The target is an Inovirus Gp2 family protein from Alteromonadales, possibly a single domain of it.

Target sequence: MYLTHQRIFEYSGQLWLINSRKSGCYTPMLKTMIEQVLVMLTYYKRVTLIRFDLHQPTNTATSKRITQFNRRFKQKLIARYGVNKVGFCWCREQEKAKAQHYHFVVMLDGRTVQASWGIGLLVNEVWQQMGGTYWLPKRHYNLVRGELNELSKAIYRVSYLAKGRGKGYRPAQSKDYGTSRLKPNVTNYPHFK

Starting minibinder sequence: DEEEDELPIAVLTRMNKDYSPAQKAVVKKMSGKQLATFTEKYGGVINPAKMSAAELKELIALL

Predicted starting complex, target first:
Amino acid sequence: MYLTHQRIFEYSGQLWLINSRKSGCYTPMLKTMIEQVLVMLTYYKRVTLIRFDLHQPTNTATSKRITQFNRRFKQKLIARYGVNKVGFCWCREQEKAKAQHYHFVVMLDGRTVQASWGIGLLVNEVWQQMGGTYWLPKRHYNLVRGELNELSKAIYRVSYLAKGRGKGYRPAQSKDYGTSRLKPNVTNYPHFK
Amino acid sequence: DEEEDELPIAVLTRMNKDYSPAQKAVVKKMSGKQLATFTEKYGGVINPAKMSAAELKELIALL
């Protein structure tokens, strides 16, 4: 995977500031993650983007736990909130003397979900059932189609998941991150004036 | 360090809103140092109607 140290990343005719200081960002991860943020805005005029961490007690060789978490979490979101499209990004990160943890972003219909606290209860319930130790809320953003201020802040935050530092990622093996694969609703593509 | 870098984000957001594709093509090539210097000196003052892509390129080369 190509690693950029440039602070400006062009995607979809727009310039995005990315968190590439020190370790840089993997460009394939940036493209996929930014795409899913923009794609969510093709389905909903308002999108709530929620950033959180998930911690586990010991290192694992694979990302099986986060994959199972994501499936169950999505099921719970649909059941409790009636959401239709769920966008997400995650990556696995390891600090030196600590167990691996996951950076996670979920994106939901902003008319249905406006804040992170109720989502946090679901996250905690599901993650602990999967053998996780705890979750750590970070930030949420209320995005509006066509408005750049919060979107630019959210994309900067999401770009942190693409950093090169702390990942067990290798170019030939891309199992240390995942995204939703929603296709854009081309009739509602964001127009930035 | 995951925290937002608010000032360069605000500058880049304005460029996304106000700059032409030709102007964007020039400013996207700024290094981190050039972006920091540009943000500090010009972040609130450069009007895109007043400066062509060629003029921006010359300005950035001096950073």

All structures and binding outcomes here are computed predictions, and none comes from an experiment.

## Step 1: L35K

The L35K variant, set against the starting design, is predicted to be a far weaker binder. L35, in the binder's third helix, rests against target I8, while the lysine variant cannot be placed reliably on the target. A charge is probably poorly tolerated at this nonpolar spot, and leucine stays.

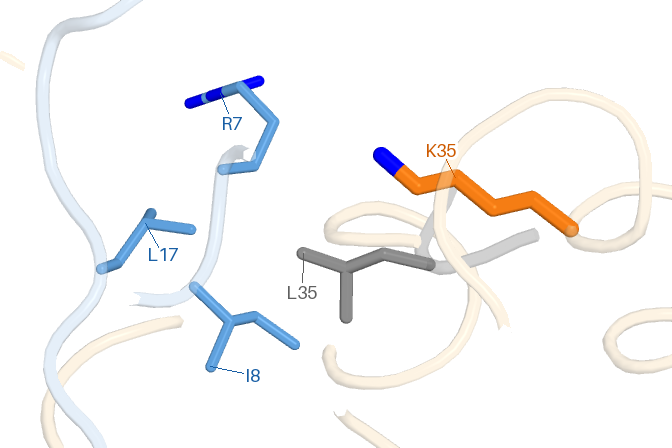
L35K overlaid on the earlier pose near target R7, I8 and L17, with the old side chain gray, the new one orange and target residues blue. Each close-up shows one of several predicted models, with close polar atoms joined by dashes; some don't hold up in repeat predictions, and the text doesn't count them.

## Step 2: I9E

Modelled with the target, the I9E variant appears to bind far more weakly. I9, in the binder's first helix, nestles among target L17, S152, K153 and Y156. Glutamate leaves no trustworthy binding geometry, which suggests that burying its charge costs more than pairing with K153 could repay. The change is dropped.

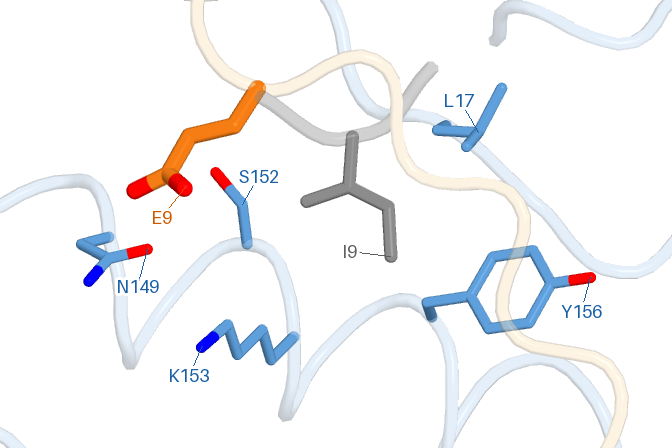
I9E beside target L17, N149, S152, K153 and Y156.

## Step 3: E3D/L7P/M30I/E40K

The E3D/L7P/M30I/E40K variant is a far worse predicted binder than the starting design and is discarded. Binder E3 forms a salt bridge with target R157, binder M30 only grazes target I8, and binder L7 and E40 make no lasting contact. The variant's placement is uncertain. Proline may distort the first helix, but no single change can be blamed.

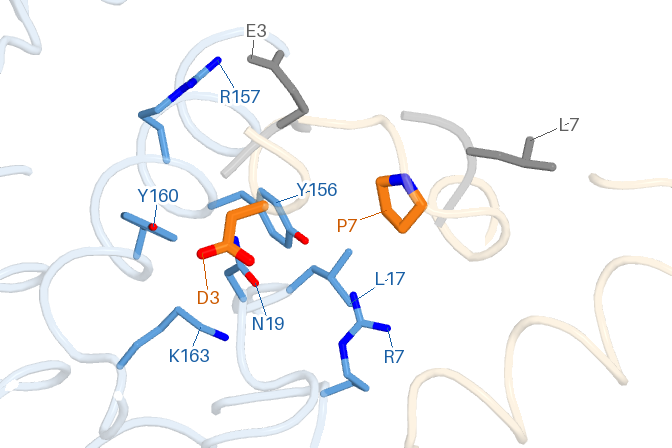
E3D and L7P overlaid on the earlier pose, with target residues including R7, Y156 and R157.

## Step 4: E2I/E4N/N16M/K24Y

If E2I/E4N/N16M/K24Y is made, the binder is expected to bind far worse. Beforehand, binder E2 pairs with target R51 and R157, and binder E4 with target R139. Binder N16 and K24 hydrogen-bond to the target backbone at L15 and G13, respectively. The variant finds no dependable position, perhaps because so many polar contacts are disturbed together. The starting design stands.

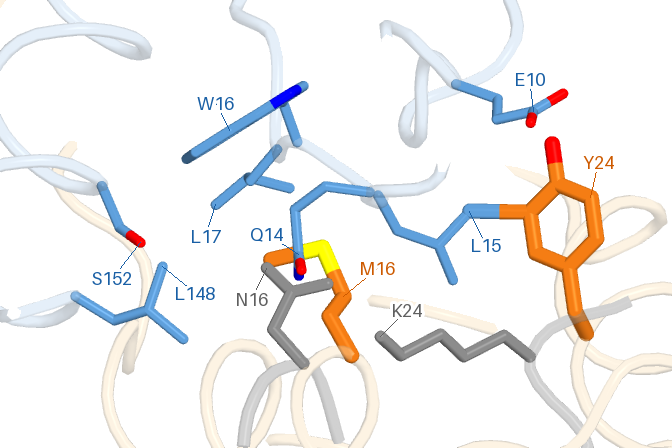
N16M and K24Y with target residues including E10, Q14 and L15.

## Step 5: L62K

Set against the starting design, the L62K variant is a stronger predicted binder and becomes the best design so far. Neither residue at this site in the binder's fourth helix touches the target consistently, so contacts do not explain the gain.

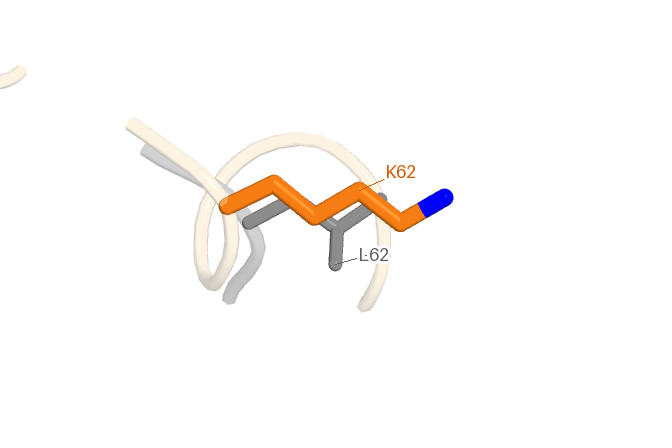
L62K, with no target residue near enough to draw.

## Step 6: K28Q

In the modelled complex, K28Q seems to bind about as well as the best design so far. K28, in the binder's second helix, lies against target E10 and L15 and forms a salt bridge with E10. Glutamine keeps the packing without the bridge, suggesting that the charge pair adds little. Lysine is retained.

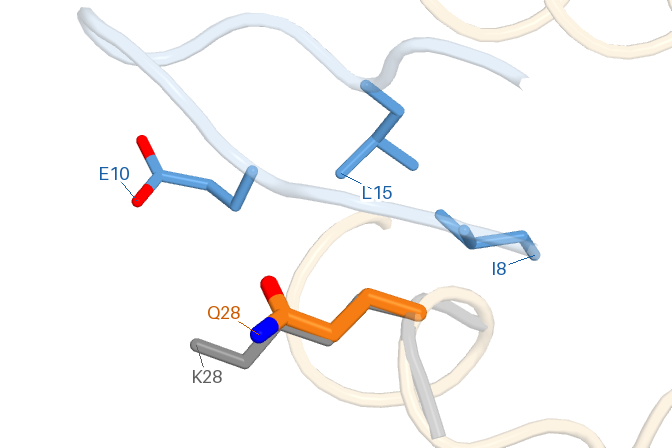
K28Q beside target I8, E10 and L15.

## Step 7: E2Y

The E2Y variant is computed to be about as good a binder as the best design so far and is not adopted. Binder E2 bridges to target R51 and R157 and leans on target Y160, whereas tyrosine holds no stable contact. The backbone hydrogen bond between binder D1 and target N19 also goes. These loop contacts may be worth little because water competes for them.

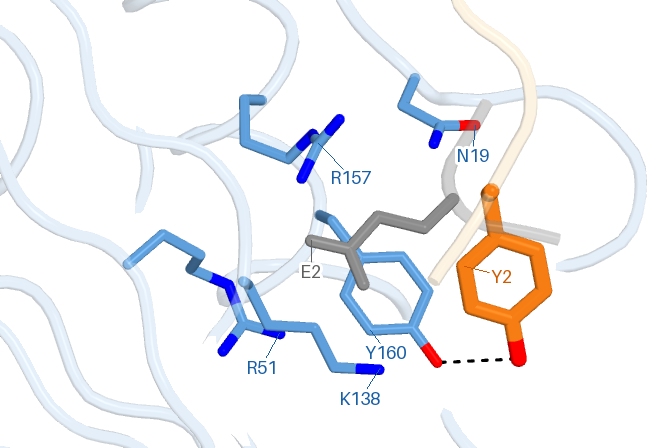
E2Y with target N19, R51, K138, R157 and Y160.

## Step 8: E4A

With E4A, the binder is predicted to bind better, and the change is carried forward alongside L62K. Going into this step, binder E4 only touches target Y156, and alanine does the same. Binder E3 gains a salt bridge with target R139, while binder I9 loses contact with target K153 and Y156, and binder T13 loses its hydrogen bond to target S152. Removing an unpaired charge may help the acidic loop settle, though the contact evidence is mixed.

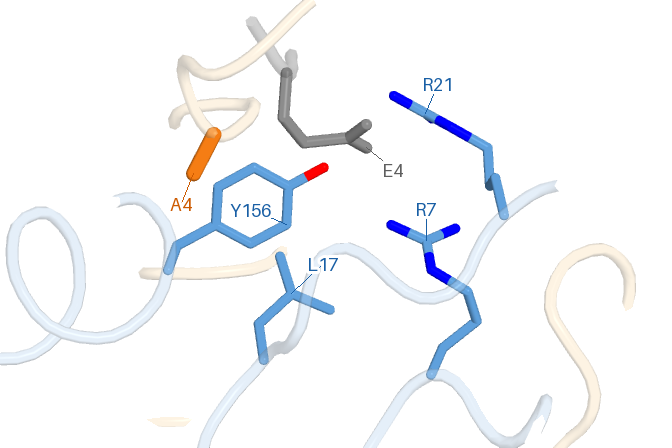
E4A with target R7, L17, R21 and Y156.

## Step 9: T13A/K24A/K28E/L35V

Compared with the best design so far, T13A/K24A/K28E/L35V is predicted to bind far more weakly and is set aside. Binder T13, K24 and L35 touch target L148, L15 and I8, respectively, and all three shrink. Binder K28, which pairs with target E10, reverses its charge. No reliable complex emerges. Lost packing and repulsion are both plausible causes, but they cannot be separated here.

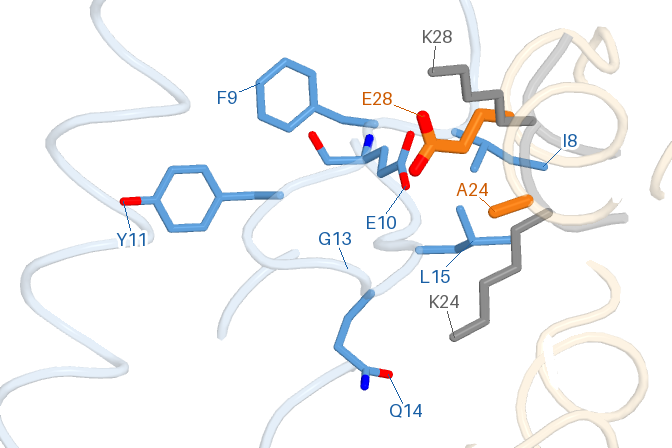
K28E and K24A overlaid on the earlier pose, with target residues including E10, G13 and L15.

## Step 10: M51L

Modelled with the target, the M51L variant seems little different as a binder. This binder loop position makes no persistent target contact with either side chain, and methionine stays.

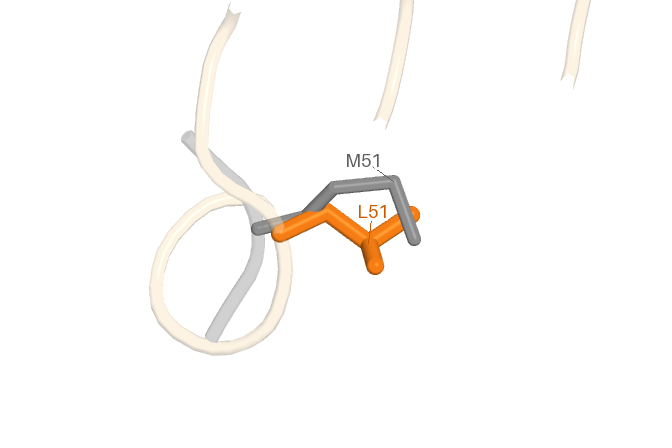
M51L, with no target residue within drawing range.

## Step 11: T13I/N16Q/Y19L/E58K

The T13I/N16Q/Y19L/E58K variant is a better predicted binder than the best design so far, and all four changes are kept. Where binder T13 reaches only target L148, isoleucine also covers N149 and S152. Binder Q16 preserves the packing and backbone hydrogen bond at target L15 but gives up target Q14. Binder positions 19 and 58 have no regular contact before or after.

Elsewhere, binder I9 regains target K153, binder V27 meets target L15, and binder L35 leaves target I8. The larger nonpolar surface at position 13 is a plausible contributor, but it is not tested alone.

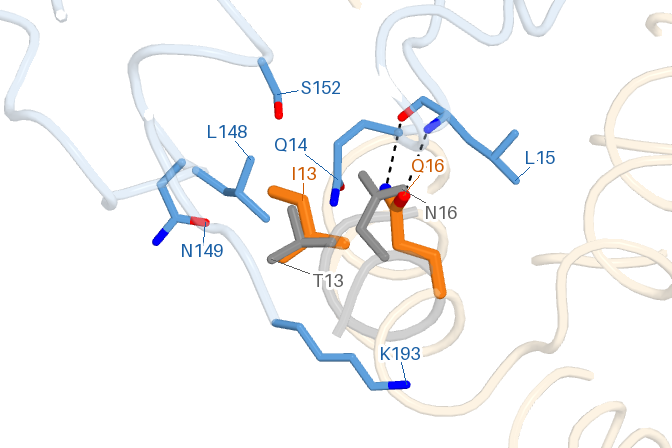
N16Q and T13I with target Q14, L15, L148, N149, S152 and K193.

## Step 12: D18K

If D18K is made, the binder is expected to bind worse, so aspartate remains. Neither side chain at this site in the first helix engages the target steadily. The only new contact is between binder E6 and target K153, which does not account for the decline.

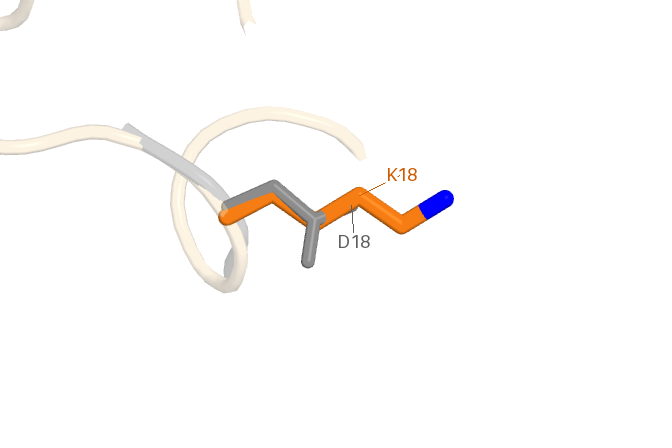
D18K, with no target residue close enough to show.

## Step 13: E2Y/A4M/L12E/L35W

Against the best design so far, E2Y/A4M/L12E/L35W is a far weaker predicted binder and is dropped. Binder L12 sits among target I8, L15, W16 and L17, while binder A4 and L35 touch target Y156 and R7, respectively. The variant's contacts are too uncertain to read. E2Y alone is tolerated in step 7 despite losing its salt bridges, so suspicion falls on the others. A charge at position 12 is a likely problem, though added bulk at 4 or 35 could also matter.

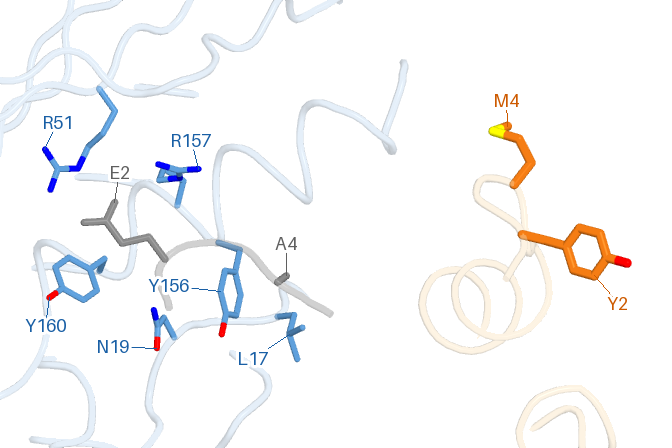
E2Y and A4M overlaid on the earlier pose, with target residues including R51, Y156, R157 and Y160.

## Step 14: L12V

In the modelled complex, the L12V variant appears to be a far weaker binder. Valine still touches target I8, L15, W16 and L17, but nearby contacts shift. Binder Q16 and K17 reach target L148, and binder L35 returns to target I8, while binder I13 loses target N149 and binder V27 loses target L15. The shorter, beta-branched valine may fill the site less well and suit the helix less. Leucine is kept.

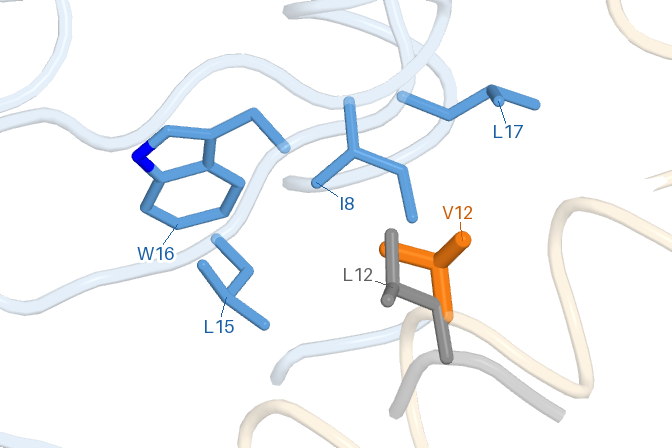
L12V among target I8, L15, W16 and L17.

## Step 15: K24L

The K24L variant is predicted to be about as good a binder as the best design so far and is not carried forward. Leucine keeps lysine's contact with target L15 but cannot hydrogen-bond to the backbone of target G13. Binder K28 replaces V27 against target L15, and binder E6 meets target K153. The hydrogen bond seems dispensable when packing is preserved.

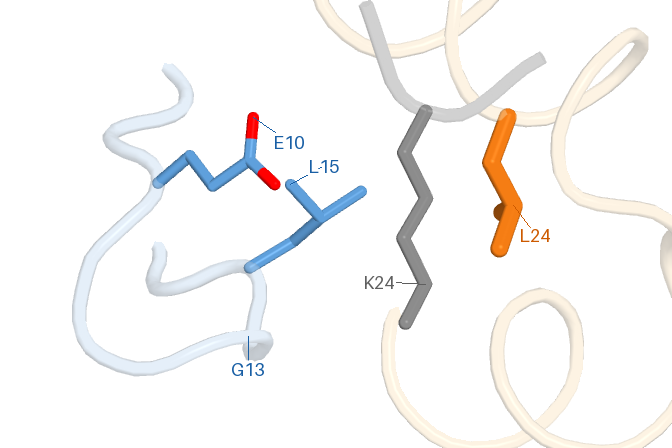
K24L beside target E10, G13 and L15.

## Final design

The best design overall comes from step 11. It carries E4A/T13I/N16Q/Y19L/E58K/L62K and is predicted to bind far better than the starting design, with a confidently modelled interface.

Final sequence: DEEADELPIAVLIRMQKDLSPAQKAVVKKMSGKQLATFTEKYGGVINPAKMSAAELKKLIAKL

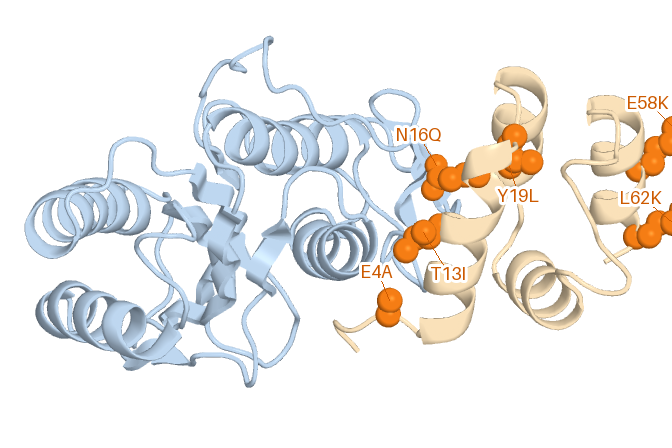
The whole final complex, with the target pale blue, the binder pale orange and side chains that differ from the start as orange spheres.

## What this target wants

The predictions favor a nonpolar face on the binder's first helix, spanning the target's strand residues I8 and L15 to L17 and its helix from L148 to K153. Binder I9 and L12 have the clearest support: a negative charge at 9 and a trim to valine at 12 are both very costly. Isoleucine at 13 extends this face, and an amide at 16 bonds to the backbone of target L15, although both are tested only in combination.

Around that core, the models favor leucine over lysine at binder position 35 and alanine over glutamate at 4. Binder positions 24 and 28 each accept an uncharged side chain that still packs against the target's strands, and the salt bridges of binder E2 appear optional. Away from the interface, lysine at 62 and aspartate at 18 are preferred for reasons the contacts do not reveal.

For predicted binding, avoid putting charge into the nonpolar contacts, shortening binder L12, or stripping several peripheral contacts at once.